A binder for this site must pair with acidic and basic side chains that lie close together, while also covering the few nonpolar groups among them. The target is a PIN domain-containing protein from Chloroflexota, and the binder is a helical miniprotein of 77 residues. All structures and effects on binding described here are computed, and none has been measured.

Target sequence: MLRAFFDSSVLFSAAYSKTGHAHDLVRISAQGDLIIVVSNFVVGEARHNLSDLKVQKLTDLDQILSKASIEIVHVAKEEIIDAAHLIVLKDAPILAAAKAAKVDMLVSLDKKHILGRPELADYIGAAILSPKEAIEHIRGYDKL

Starting binder: MARFKTDLERFREMLKRGEPLEDVVEAIFALIELRLEHMADEVERAGSPEEARKIVEWYARKIRQSLKDLAAILAEQ

Co-folded model of the target and the binder:
């Protein structure tokens, strides 16, 4: 079964909207066809951002975390420091967690710092994809 | 991760724990129904007939696997 690391923006988007591709990944996971990998850092950021914008969506986040196939990864400080050589410090925990978890893909909506940088994909040993690209990747994998 | 089992492995474990065959069959049907609900949601939001076809083809493969799982469970009885 494929394993996808969600950055904070993707987890936020999945909780905020039931009609987006990020939430479609949650549906795929809840039916047993994808493992969603997160860290406590990612969950905390998504929870904080939902609290600031629309507190009612915290219930939706909790439902995602209980219903989807969730794996939590822990990352050491040294691994975060290593990742910070390649990416801005605020995003280093995400890159380090995806590498440490040995995921098949990192899913992100960050076009500025994460998407479109092949050196980051090389560093983590996995594809870096938008939610839509991740769905296409999962469906292409299943054809094989 | 060793802690994530296939659907078929989970159904076999239900039988090993003494759950009735009828309950295992109903679990397989529930999983098929969940996938049909998710397929309908995605098709409704598809941006083109080509995208809708890809969604349906993928769910058809998942449902076919659930039917193979049912056949395997019944053959083991």
């Amino acid at each position: 079964m494929l394993r996808a690391f969600f950055d904070s923006s993707v987890l936020f988007s999945a909780a905020y909207s039931k009609t987006g591709h990020a939430h479609d990944l949650v549906r795929i996971s809840a039916q047993g066809d994808l493992i969603i990998v997160v860290s406590n850092f990612v969950v905390g950021e998504a929870r904080h951002n939902l609290s600031d914008l629309k507190v009612q969506k915290l219930t939706d986040l909790d439902q995602i975390l209980s219903k989807a196939s969730i794996e939590i990864v822990h990352v050491a400080k040294e691994e975060i420091i290593d990742a910070a050589h390649l990416i801005v410090l605020k995003d280093a925990p995400i890159l380090a967690a995806a590498k440490a978890a040995k995921v098949d893909m990192l899913v992100s909506l960050d076009k500025k710092h994460i998407l479109g940088r092949p050196e980051l994909a090389d560093y983590i040993g996995a594809a870096i994809l938008s939610p839509k690209e991740a769905i296409e990747h999962i469906r292409g994998y299943d054809k094989l | 991760m060793a802690r994530f089992k296939t659907d078929l492995e989970r159904f076999r474990e239900m039988l090993k724990r003494g759950e009735p065959l009828e309950d295992v069959v109903e679990a397989i049907f529930a999983l098929i129904e969940l996938r049909l609900e998710h397929m309908a949601d995605e098709v409704e939001r598809a941006g083109s007939p080509e995208e809708a076809r890809k969604i349906v083809e993928w769910y058809a493969r998942k449902i076919r696997q659930s039917l193979k799982d049912l056949a395997a469970i019944l053959a083991e009885q």

In the starting model, the binder's second helix meets target Thr19, Asp24, Arg27 and Gln31, while its third reaches target Ile28, Asp33 and Arg139. Each mutant is built on the incumbent, the best design so far, and compared with it.

The first mutant is F4R/H38D/W58Y. Binder Phe4 lies against target Ile35, His38 rests on target Arg27 and hydrogen-bonds to Gln31, and Trp58 spans target Ile28, Asp33, Arg139 and Asp142. The binder bearing these swaps is predicted to engage the target far less tightly than the incumbent does. It has no reliable placement. Lost ring surface may be responsible, but no swap can be singled out.

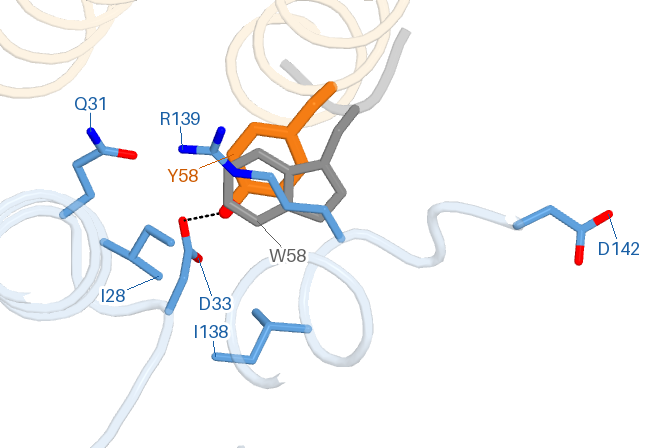
W58Y near target Ile28, Asp33 and Arg139, with the old side chain gray, the new one orange and target residues blue. Each close-up shows one of several predicted models, with close polar atoms joined by dashes; the text follows the consensus of the predictions, so the two can differ.

Y59R replaces a third-helix tyrosine that leans on target Gln31. Taken on its own, it appears in the model to disfavor binding strongly. The pose becomes uncertain, perhaps because a ring gives way to a positive charge near target Arg139.

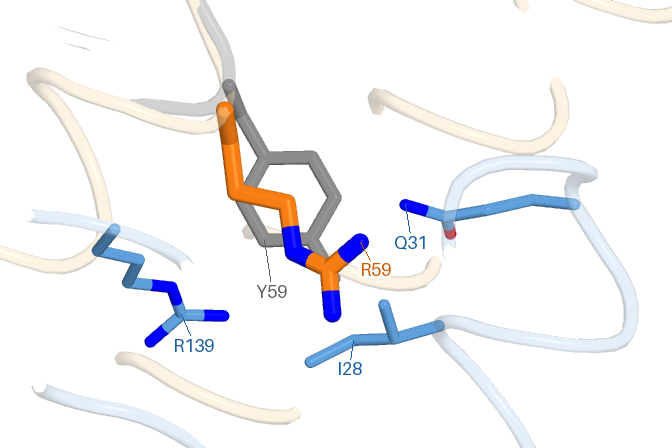
Y59R laid onto the incumbent's pose, with target Ile28, Gln31 and Arg139.

I55F enlarges a third-helix residue that only grazes target Arg139. The swap leaves the design a far weaker predicted binder. No dependable complex emerges, and so faint an original contact does not explain why.

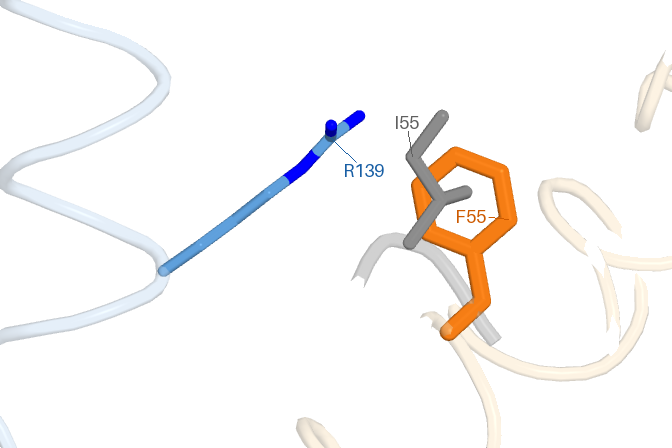
I55F beside target Arg139.

I55D puts an acid at the same position, at the fringe of target Arg139. This mutant is expected to engage the target far less tightly than the incumbent does. With the pose unresolved, there is no evidence of a new salt bridge. Aspartate's poor fit to helices may contribute.

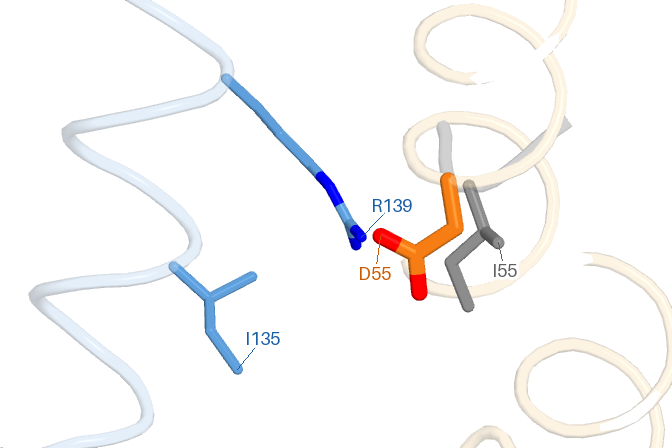
I55D laid onto the incumbent's pose, with target Ile135 and Arg139.

In R3L/E42Y/R45K, binder Arg3 starts out brushing target Glu71. Glu42 forms a salt bridge with target Arg139 despite lying near the like-charged Asp24, and Arg45 pairs with that aspartate and hydrogen-bonds to the target's Thr19 backbone. Together, the swaps appear to disfavor modelled binding strongly. The binder cannot be placed with confidence, plausibly because neighboring charge pairs are disturbed at once.

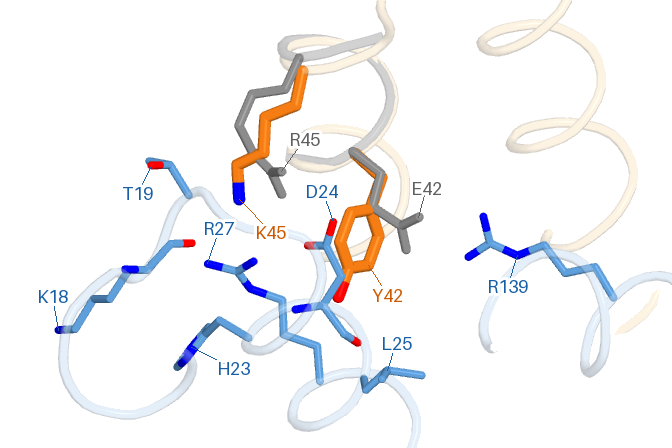
E42Y/R45K laid onto the incumbent's pose, with target Thr19, Asp24, Arg27 and Arg139.

E42V changes only the second-helix glutamate between target Asp24 and Arg139. It leaves the design a much weaker binder in the prediction. No settled pose remains, suggesting that the bridge to Arg139 is worth more than relief from repulsion by Asp24, although valine also suits helices less well.

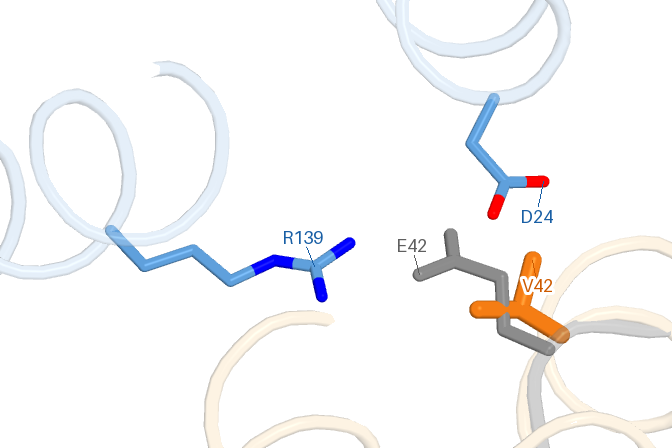
E42V laid onto the incumbent's pose, with target Asp24 and Arg139.

A2S/F4Y/D7N/E37S alters the loop residue Phe4, which touches target Ile35, and three binder residues without steady contacts. The mutant is predicted to engage the target more tightly than the incumbent does, and replaces it. Tyr4 keeps the Ile35 contact, Asn7 hydrogen-bonds to the target's Gln31 backbone, and neither serine makes a steady contact. Elsewhere, binder Ile55 gains a backbone hydrogen bond with target Tyr141 and Tyr59 a hydrogen bond to target Arg139, while Leu34 loosens from target Gln31. The added bonds may explain the gain, which cannot be assigned to one swap.

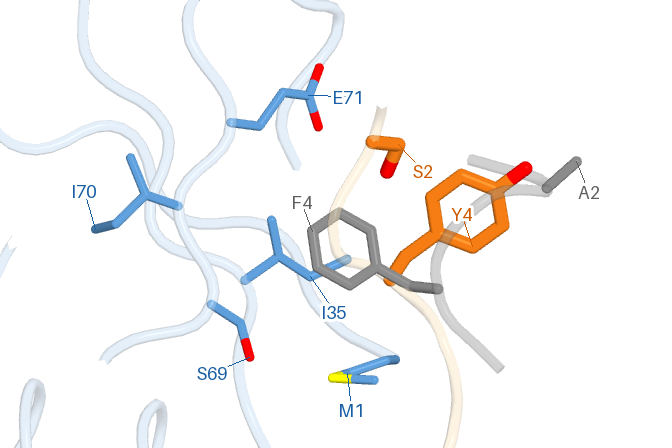
F4Y/A2S with target Met1, Ile35 and Glu71.

I55D/W58E/R61W reworks the third helix, where Ile55 has its backbone bond with target Tyr141, Trp58 covers target Ile28, Asp33 and Arg139, and Arg61 skims target Arg139. The combination appears to disfavor computed binding strongly. Its placement is unreliable. Trading a broad ring for an acid near Asp33 could be costly, but I55D already fared badly alone.

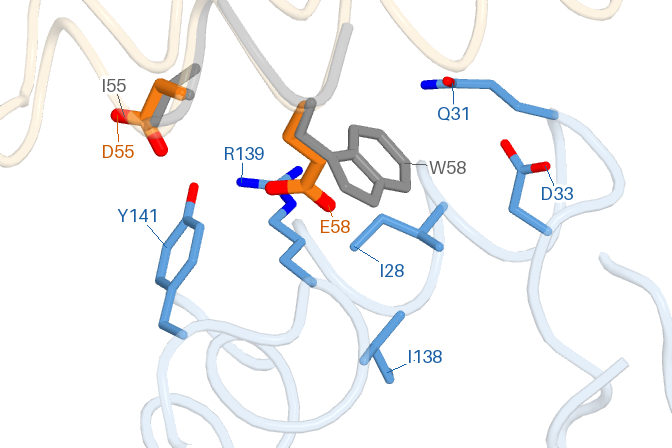
W58E/I55D laid onto the incumbent's pose, with target Asp33, Arg139 and Tyr141.

In L34A/R35Q/A46T, all on the second helix, Leu34 hardly reaches target Gln31 and Ala46 has no steady partner. Arg35 hydrogen-bonds to the target's Gln31 backbone and forms a salt bridge with Asp33. The swaps leave the design a stronger predicted binder, and it becomes the incumbent. Binder Gln35 only brushes target Gln31, while Ala34 and Thr46 make no steady contact. Binder Trp58 now rests on Gln31, and His38 ceases to. The contacts do not readily explain the gain, but the Arg35 salt bridge seems dispensable here.

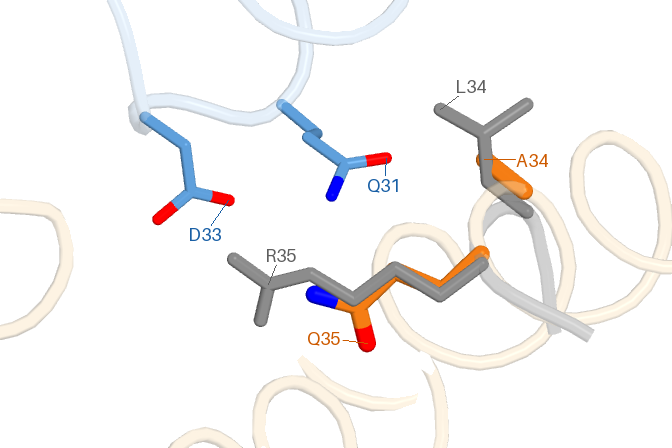
R35Q/L34A with target Gln31 and Asp33.

Q35Y/R45E/K54R/I55M involves both contacting helices. Binder Gln35 grazes target Gln31, Arg45 holds target Thr19 and Asp24, Lys54 lies against target Tyr141 with a backbone hydrogen bond, and Ile55 lightly touches target Arg139 and Tyr141. The mutant is expected to engage the target far less tightly than the incumbent does. No trustworthy pose results. Placing an acid opposite Asp24 is a likely liability, though its effect is not isolated.

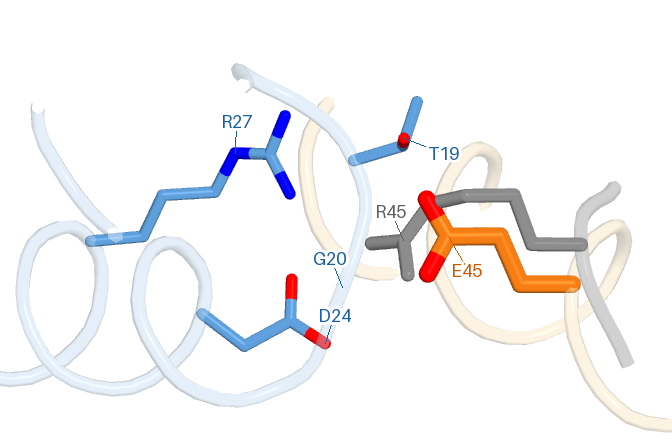
R45E with target Thr19, Asp24 and Arg27.

D41E lengthens the second-helix acid that pairs with target Arg27. Taken on its own, it appears to disfavor predicted binding. Glu41 retains the salt bridge, so the contacts do not account for the loss. The extra methylene may fit the spacing less well or add flexibility.

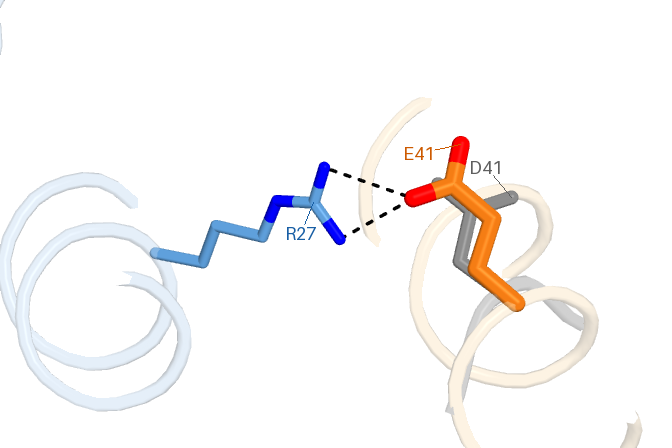
D41E opposite target Arg27.

In L31I/H38R/E42Y/K54A, binder Leu31 initially contacts target Gln31, His38 target Arg27, Glu42 target Arg139, and Lys54 target Tyr141. The swaps leave the design a far weaker binder by computation. Its position on the target is uncertain. An arginine facing Arg27 and the loss of the Glu42 charge are both plausible causes.

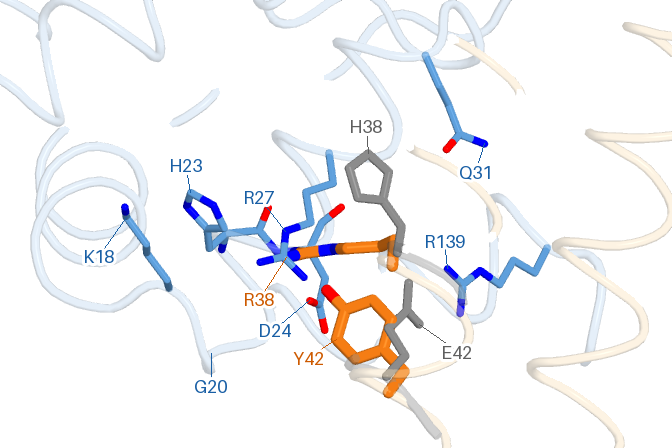
H38R/E42Y laid onto the incumbent's pose, with target Asp24, Arg27 and Arg139.

I55F recurs, now on an incumbent whose Ile55 grazes both target Arg139 and Tyr141. The binder bearing it is predicted to engage the target more tightly, and becomes the new incumbent. Phe55 settles against Tyr141, binder His38 gains contact and a hydrogen bond with target Asp24, and binder Gln35 closes on target Gln31, although Trp58 leaves target Ile28. The same swap fared far worse in the starting design, so its value depends on context. The intervening changes may have brought Tyr141 within reach of the ring.

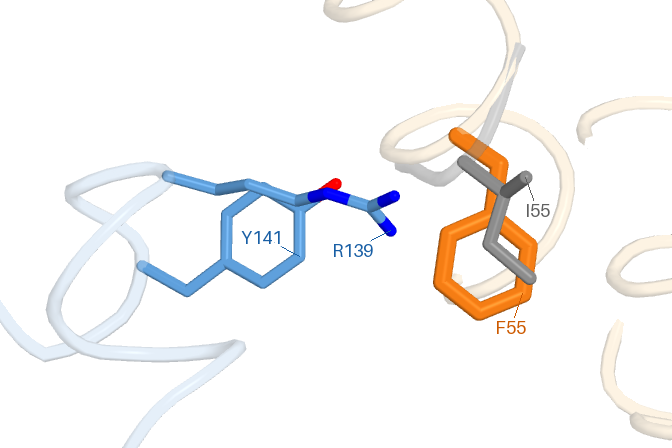
I55F with target Arg139 and Tyr141.

R3D/R10N/H38Q alters the binder's loop and first two helices. Arg3 forms a salt bridge with target Glu71, Arg10 hydrogen-bonds to target Ser69, and His38 hydrogen-bonds to target Asp24 and Gln31 while resting on Arg27. Together, the swaps appear to disfavor modelled binding strongly. The pose shifts, with Asp3 meeting target Ala30 and Lys67, Asn10 lacking a steady partner, and Gln38 keeping only Arg27. Binder Tyr4 leaves target Ile35, and Asn7 loses its hydrogen bond. Repulsion between Asp3 and Glu71 could drive the shift, as could the lost polar contacts.

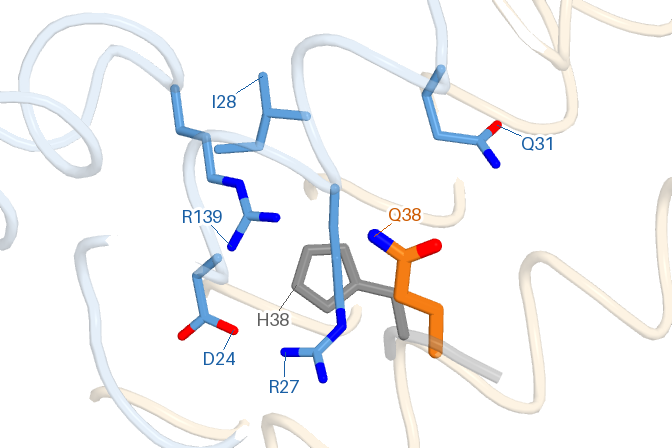
H38Q with target Asp24, Arg27 and Gln31.

Y59F removes the hydroxyl from a binder tyrosine that now lies against target Arg139 and hydrogen-bonds to it. The swap leaves the design a far weaker predicted binder. The model finds no convincing pose. Since the ring is retained, the hydroxyl probably matters, and with Y59R this suggests that neither a bare ring nor a basic side chain can stand in for tyrosine.

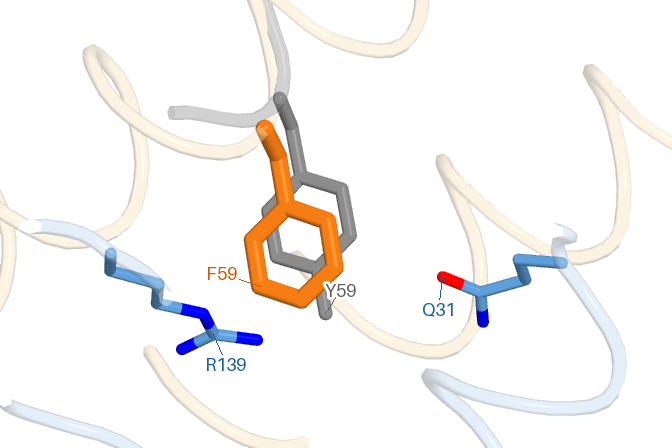
Y59F laid onto the incumbent's pose, with target Gln31 and Arg139.

In K5H/Q35L/E42A/E51D, binder Lys5 and Glu51 only skim target Met1 and Lys132, respectively, while Gln35 rests on target Gln31 and Glu42 pairs with target Arg139. The mutant is expected to engage the target far less tightly than the incumbent does. Its binding mode is unresolved. Losing Glu42 is a plausible cause, given E42V, but the other swaps may contribute.

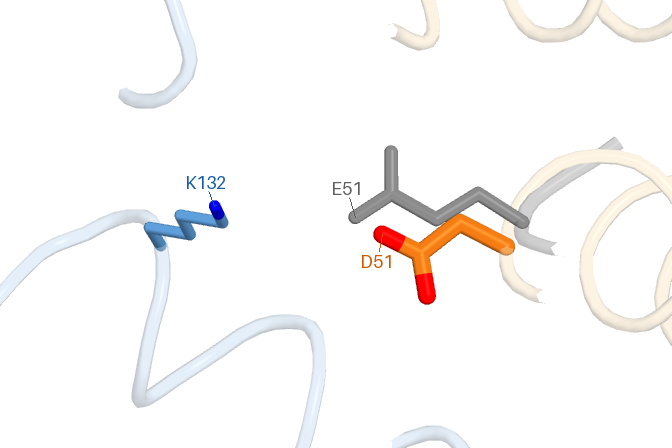
E51D laid onto the incumbent's pose, with target Lys132.

The best design overall carries A2S/F4Y/D7N/L34A/R35Q/E37S/A46T/I55F. It is predicted to bind far better than the starting design, with a confidently modelled interface.

Final binder: MSRYKTNLERFREMLKRGEPLEDVVEAIFALIEAQLSHMADEVERTGSPEEARKFVEWYARKIRQSLKDLAAILAEQ

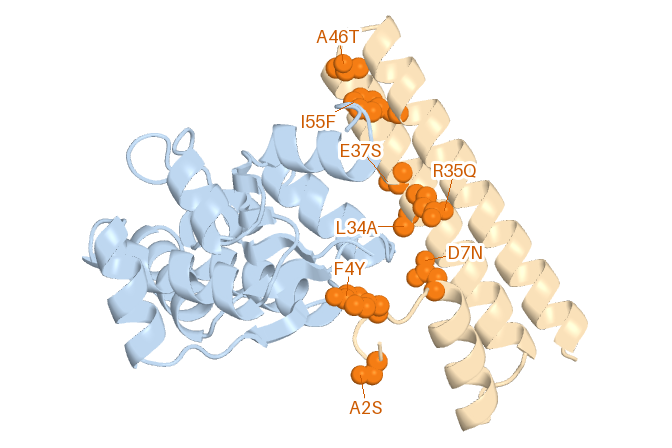
The final complex, with the target pale blue, the binder pale orange and side chains that differ from the start shown as orange spheres.

The predictions favor a binder that meets target Arg139 with a glutamate at position 42 and a tyrosine at 59, and target Arg27 with a short acid at 41. Phenylalanine at 55 is favored against target Tyr141, but only in the later background. These preferences rest on single swaps.

Support is less direct for the rest of the modelled interface. On the binder's second helix, His38 bridges target Asp24 and Gln31, and Arg45 complements target Asp24 and Thr19. On the third, Trp58 supplies a broad ring over target Asp33, Ile138 and Arg139, and Lys62, which was never varied, pairs with Asp33. Near the binder's N-terminus, Arg3 pairs with target Glu71, Tyr4 covers target Ile35, and Asn7 and Arg10 provide hydrogen bonds. The predictions argue against removing the charge at binder position 42 or the hydroxyl at 59, lengthening the acid at 41, or placing aspartate at 55. More tentatively, they discourage shrinking Trp58 and introducing like charges opposite target Asp24, Arg27 or Glu71.